Scientist: The target is a bacterial HU family DNA-binding protein.

Target sequence: MNKSELIQTLANKAKMTKADAARAVEALFGVSGGIIATALRKGDRVQITGFGTFETKKRKARTGRNPRTGKEIQIRATTTPSFRAGKGLKDAVKR

Starting binder: SNESSEELERKIRELRRKLEEAEKKGDPQAALRYGAKLLIALAESGDEEAMKRFIPKFIALIIAMDQ

Predicted starting complex, target first:
Amino acid sequence: MNKSELIQTLANKAKMTKADAARAVEALFGVSGGIIATALRKGDRVQITGFGTFETKKRKARTGRNPRTGKEIQIRATTTPSFRAGKGLKDAVKR
Amino acid sequence: SNESSEELERKIRELRRKLEEAEKKGDPQAALRYGAKLLIALAESGDEEAMKRFIPKFIALIIAMDQ
């Protein structure tokens, strides 16, 4: 299921226009202005009970070795978006 | 959109009332519809805390449609 199909499914389930369903989907999942992306950029998380949690994970900076020169280098810290499924969602997909 | 801040706040209050009414009547399709419209209005208002608090409720409305 892609984004367009998700929008159509929401429109059908809610008996609302496709345009309104698209606005709702963008309000949640829009990368530029959706609430999930906005919260994660601030270092916050979005916890949805029974479904899962959107959060960030930090990888610590560390010292590594340049494989071409053998010279010691700094491997920079990174921040990665992550989703941790909740029990309700995990149970639903087992079936 | 040319909506004023007061008009948007009034719309939000009305949508919350309609959502509560739909839930009292046991009409999950109407509840999901008003929930989606409320989500859009909260996004337009810029009230990020209200939106974050509402997301779990909105997901619950979607789940209720499958029962």

All structures and outcomes here are computed rather than measured, with each effect drawn from a comparison of predicted interfaces.

What does Arg33→Trp do in the binder's second helix?

Colleague: It scores far below the starting design. Arg33 hydrogen-bonds to the backbone of target Ala14 and lies against Met16. With tryptophan, the binder cannot be placed reliably, perhaps because a rigid ring cannot reproduce arginine's flexible reach.

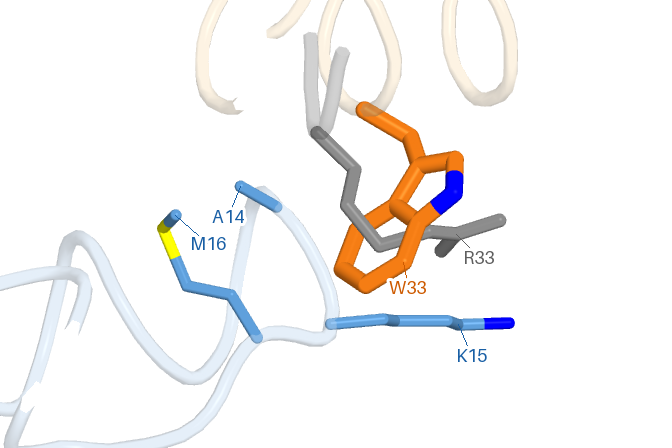
Arg33→Trp, with the old side chain in gray, the new one in orange, and target Ala14, Lys15 and Met16 in blue. Each close-up shows one of several predicted models, with close polar atoms joined by dashes; the text goes by what most predictions agree on, which may be fewer bonds.

Scientist: And Met51→Gln, in the third helix?

Colleague: That comes out ahead and becomes the parent sequence. Methionine touches target Ala27 and Ile35, while the more polar glutamine keeps only Ile35. Binder Leu39, Glu48 and Lys52 also lose packing, so the contacts don't explain the gain.

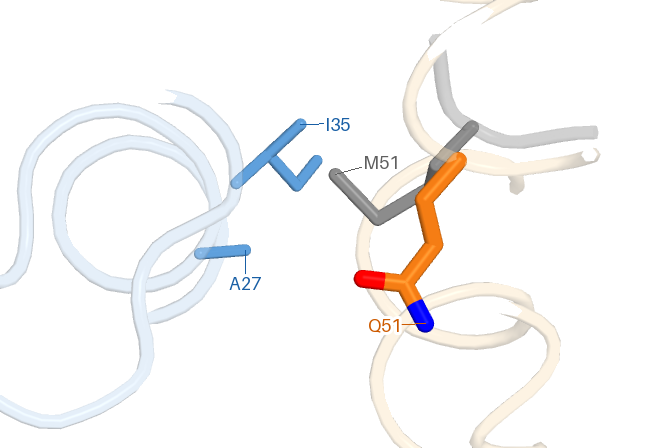
Met51→Gln beside target Ala27 and Ile35.

Scientist: What about Asp66→Phe, near the binder's C-terminus?

Colleague: The mutant falls far behind the parent sequence. Asp66 forms a salt bridge with target Lys13, which an uncharged ring cannot supply, and no dependable complex is predicted.

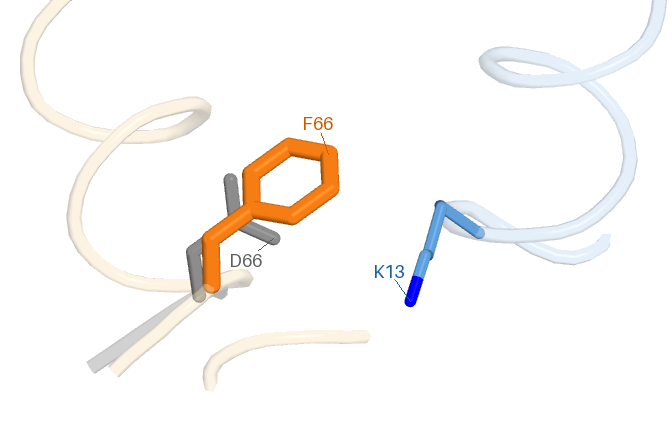
Asp66→Phe beside target Lys13.

Scientist: And Asp66→Met?

Colleague: It also scores far below, with the binder's placement uncertain. Both flexible and aromatic hydrophobic side chains fare poorly, suggesting that the negative charge near target Lys13 matters.

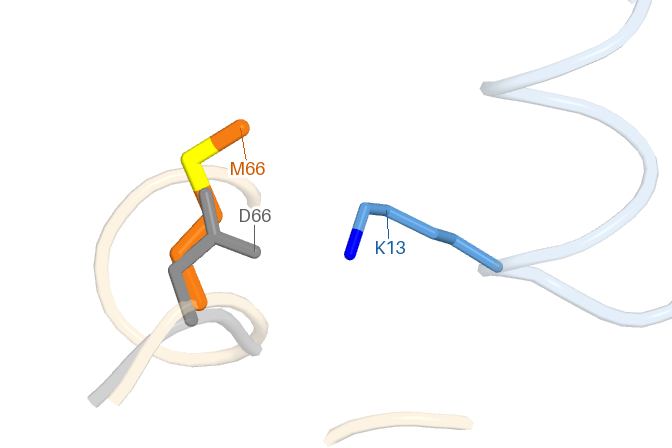
Asp66→Met beside target Lys13.

Scientist: How does Glu48→Gly fare in the third helix?

Colleague: It comes out far behind. Glu48 pairs with target Lys42, and the mutant has no convincing docked arrangement. Glycine removes the whole side chain and tends to loosen helices, so the cause need not be the lost charge.

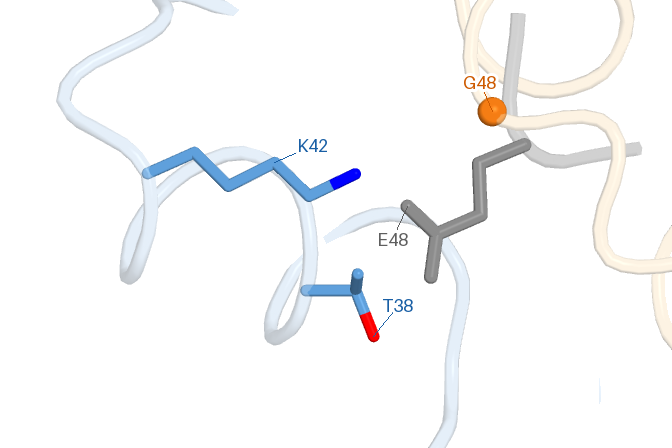
Glu48→Gly near target Thr38 and Lys42.

Scientist: What happens with Leu32→Ile in the second helix?

Colleague: It scores far below the parent sequence. Leucine nestles against target Leu10, Lys13 and Ala14, whereas isoleucine leaves the complex uncertain. The two are the same size, so branching closer to the backbone may spoil the fit.

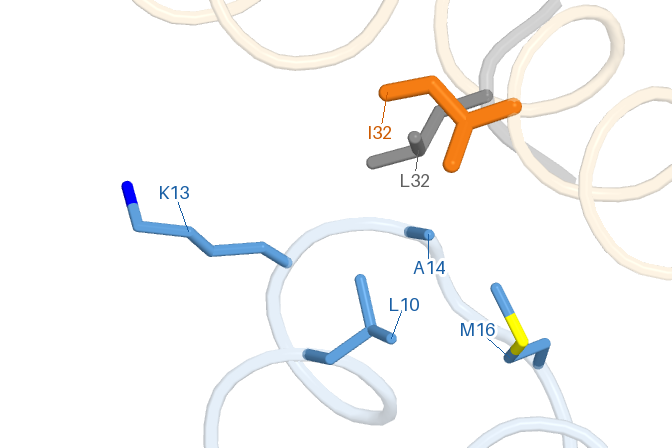
Leu32→Ile among target Leu10, Lys13, Ala14 and Met16.

Scientist: And Ile55→Met, in the third helix?

Colleague: That scores about level and isn't kept. Both side chains touch target Leu28, Ile35 and Val46, but methionine trades target Ile48 for Ile36. Binder Leu39 also regains contact with target Leu28. This hydrophobic patch seems to accept different shapes.

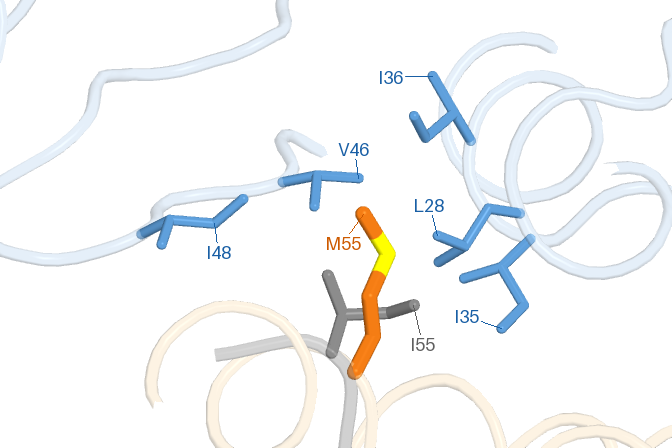
Ile55→Met among target Leu28, Ile35, Ile36, Val46 and Ile48.

Scientist: What does Leu39→Met do in the second helix?

Colleague: It lands far behind in the prediction. Leucine rests on target Ala24, and methionine gives no trustworthy placement. A compact, branched side chain may suit that small alanine better than a long, flexible one.

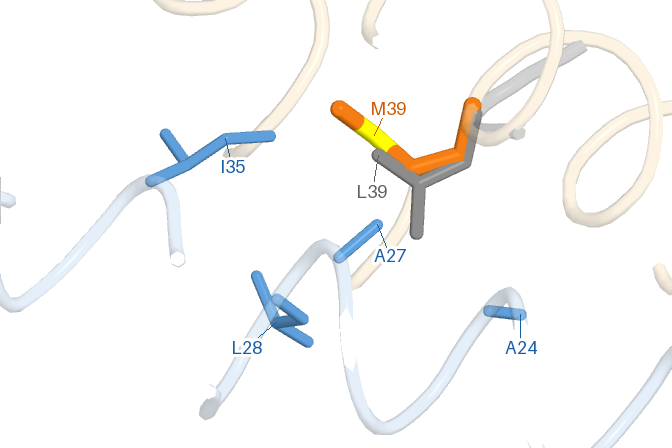
Leu39→Met near target Ala24, Ala27, Leu28 and Ile35.

Scientist: How about Lys37→Leu + Glu48→Met, in the second and third helices?

Colleague: The pair scores above the parent sequence, and both changes are carried forward. Position 37 exchanges a salt bridge with target Asp20 for packing against Met16. Position 48 exchanges its bridge with target Lys42 for contact with Thr38, and binder Pro56 now meets target Ile48. Nonpolar packing may be worth more here than those charge pairs, though neither change can be credited alone.

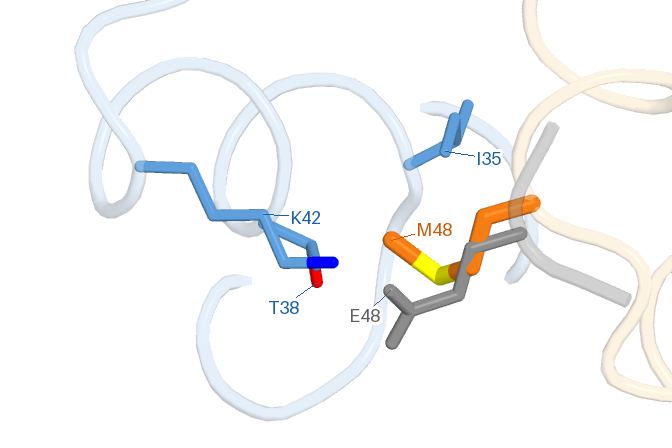
Glu48→Met near target Ile35, Thr38 and Lys42.

Scientist: What about Asp66→Glu?

Colleague: It comes out roughly even, so aspartate stays. In this parent sequence Asp66 only grazes target Lys13. The longer glutamate restores the salt bridge without a clear benefit, so keeping an acidic residue may matter more than the exact pairing.

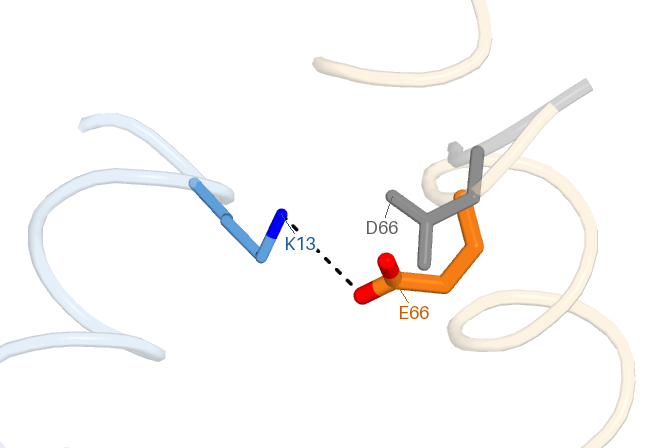
Asp66→Glu beside target Lys13.

Scientist: And Ile40→Met, in the second helix?

Colleague: That scores far below. Isoleucine sits against target Asp20, Arg23 and Ala24, while the mutant cannot be docked with confidence. Its short, branched shape may fit this stretch of target helix better than methionine does.

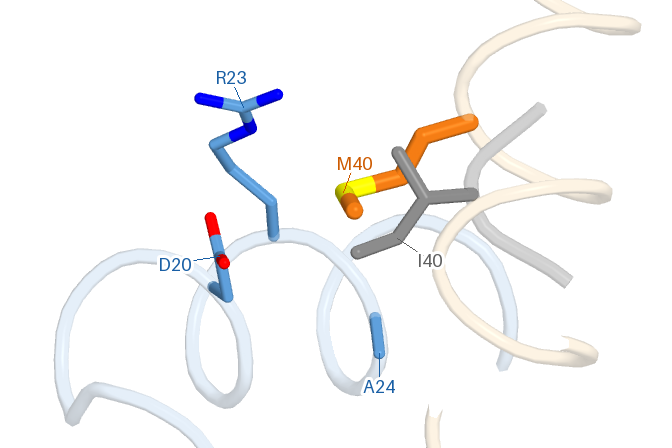
Ile40→Met beside target Asp20, Arg23 and Ala24.

Scientist: How does Lys52→Trp do in the third helix?

Colleague: It comes out far behind. Lysine makes a salt bridge with target Asp44. Tryptophan instead hydrogen-bonds to the backbone of target Ile35 and lies against Ile35, Thr38, Ala39 and Lys42. Elsewhere, binder Ile63 reaches target Phe51, while binder Pro56 leaves target Ile48. The added contacts apparently cannot make up for the lost charge pair or the rearrangement.

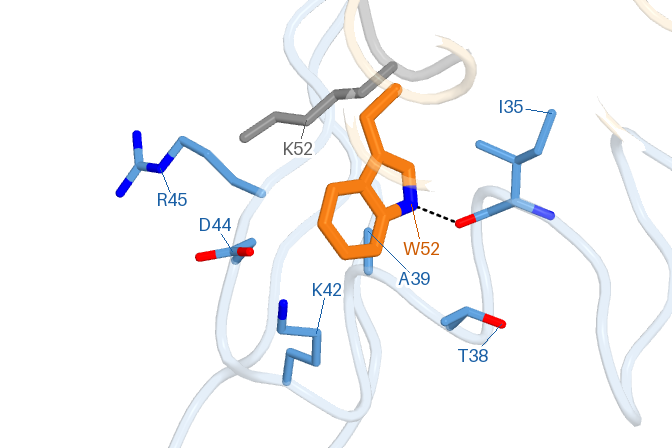
Lys52→Trp near target Ile35, Thr38, Ala39, Lys42 and Asp44.

Scientist: What about Leu37→Phe + Asp66→Glu?

Colleague: They score about the same as the parent sequence, and neither is adopted. Phenylalanine keeps the contact with target Met16 and adds Asp20, glutamate bridges to target Lys13, and binder Lys52 picks up target Ile35. These additions bring no clear net advantage.

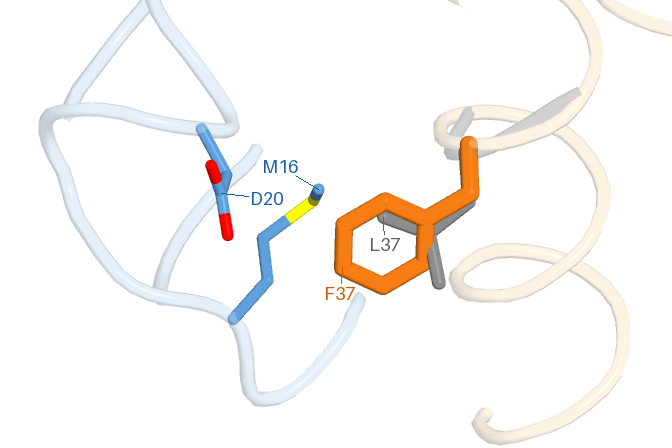
Leu37→Phe beside target Met16 and Asp20.

Scientist: And Ile59→Phe, in the third helix?

Colleague: This mutant comes out ahead and becomes the parent sequence. Isoleucine touches Ile48 and Phe51 on the target's strands. Phenylalanine keeps both and also reaches Leu28 on a target helix. The larger ring probably fills that hydrophobic space better, although binder Pro56 loses touch with target Ile48.

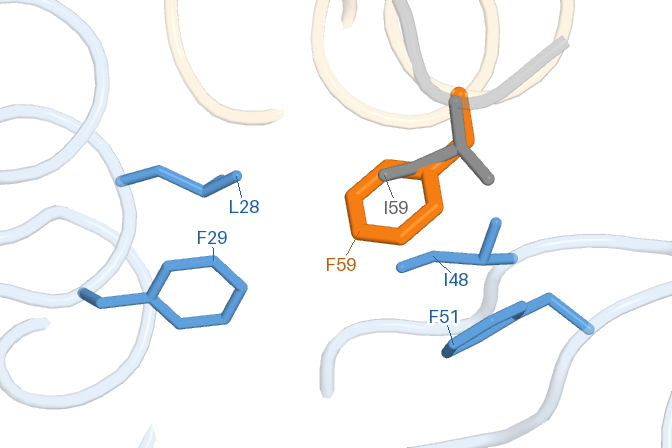
Ile59→Phe among target Leu28, Phe29, Ile48 and Phe51.

Scientist: What does Ala41→Pro do in the second helix?

Colleague: It scores above the parent sequence and is kept. Neither residue makes lasting contact with the target. However, binder Ala36 gains target Leu10, and binder Ala43 gains target Ala27 and Ile35. Meanwhile, binder Ile40 and Met48 lose target Asp20 and Ile35, respectively. Proline often bends helices, so it may act indirectly by repositioning its neighbours.

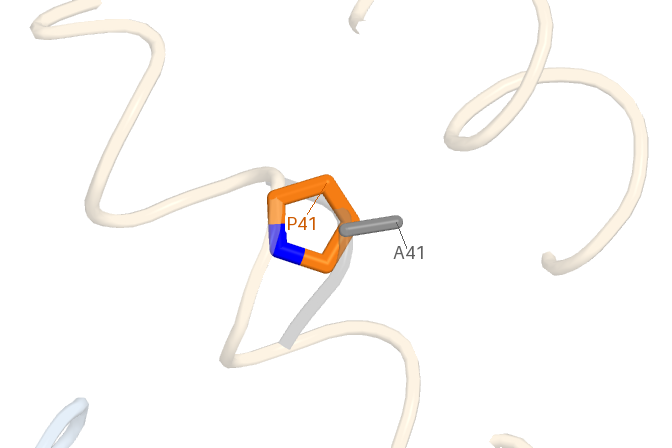
Ala41→Pro, with no target residue close enough to be drawn.

Scientist: How about Gln29→Leu + Phe58→Tyr, in the second and third helices?

Colleague: Together they fall far behind. Gln29 hydrogen-bonds to the backbone of target Lys13 and touches Ala14 and Lys15, whereas leucine only brushes Lys13 and Ala14. Phe58 rests on target Leu28, but tyrosine merely skims Leu10. Binder Ala36 also loses target Leu10. The missing hydrogen bond, a hydroxyl in nonpolar surroundings, or both could be responsible.

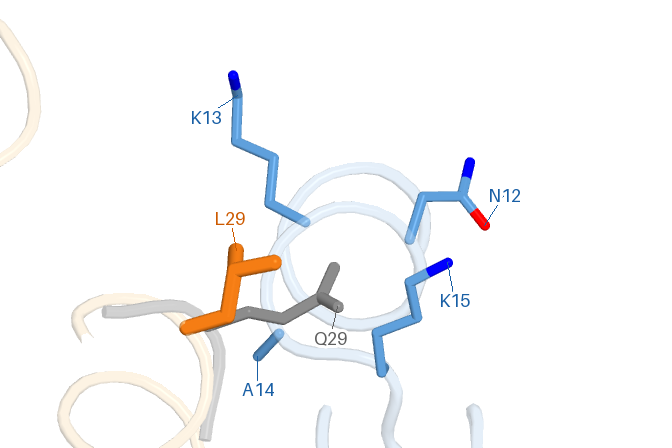
Gln29→Leu near target Asn12, Lys13, Ala14 and Lys15.

Scientist: And Ile55→Val?

Colleague: It comes out about level, so isoleucine remains. The smaller valine still touches target Leu28, Ile35, Val46 and Ile48. As with methionine, hydrophobic character seems more important here than exact size.

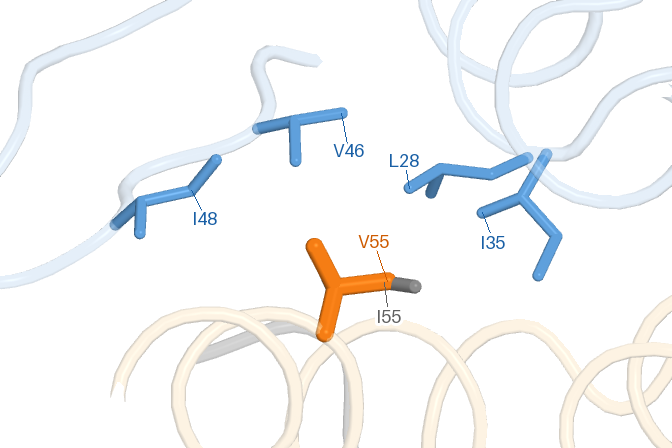
Ile55→Val among target Leu28, Ile35, Val46 and Ile48.

Scientist: What happens with Ala36→Val in the second helix?

Colleague: It scores below the parent sequence. Valine touches target Leu10 and Met16 just as alanine does, but binder Leu32 loses its contact with target Leu10. The extra bulk may hold the helices apart.

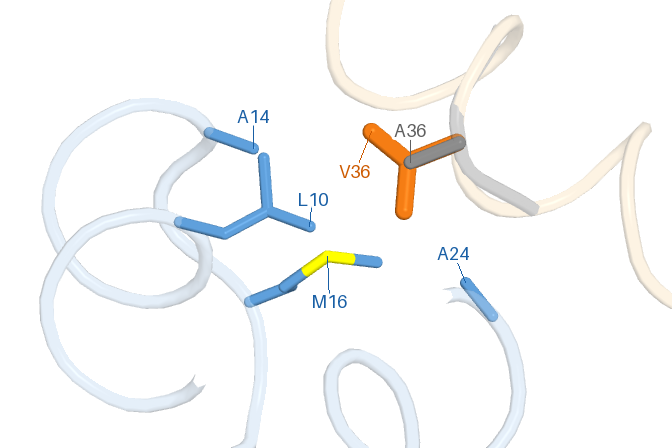
Ala36→Val among target Leu10, Ala14, Met16 and Ala24.

Scientist: Which design is best overall?

Colleague: The one carrying Lys37→Leu + Ala41→Pro + Glu48→Met + Met51→Gln + Ile59→Phe. It scores far above the start, and its interface is confidently predicted.

Its sequence is: SNESSEELERKIRELRRKLEEAEKKGDPQAALRYGALLLIPLAESGDMEAQKRFIPKFFALIIAMDQ

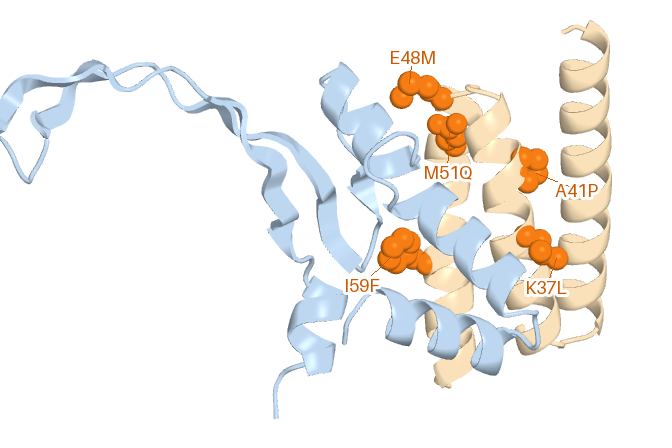
The final complex, with the target in pale blue, the binder in pale orange and the side chains that differ from the start as orange spheres.

Scientist: So what does this target want from a binder?

Colleague: The predictions favor hydrophobic coverage of target Leu28, Ile35, Val46, Ile48 and Phe51. The binder's third helix supplies it through Phe58, Phe59 and a nonpolar residue at 55, with glutamine preferred to methionine at 51. On the second helix, shape appears more critical: binder Leu32, a small Ala36, Leu39 and Ile40 fit the surface around target Leu10, Met16 and Ala24. Binder Leu37 and Met48 are favored as a pair, and Pro41 seems to help indirectly.

The predictions also favor keeping the polar anchors. Binder Gln29 and Arg33 hydrogen-bond to the target backbone at Lys13 and Ala14, binder Lys52 pairs with target Asp44, and position 66 does best with an acidic side chain.

They argue against tryptophan at binder positions 33 or 52, isoleucine at 32, valine at 36, methionine at 39 or 40, glycine at 48, hydrophobic residues at 66, and the combination of Leu29 and Tyr58.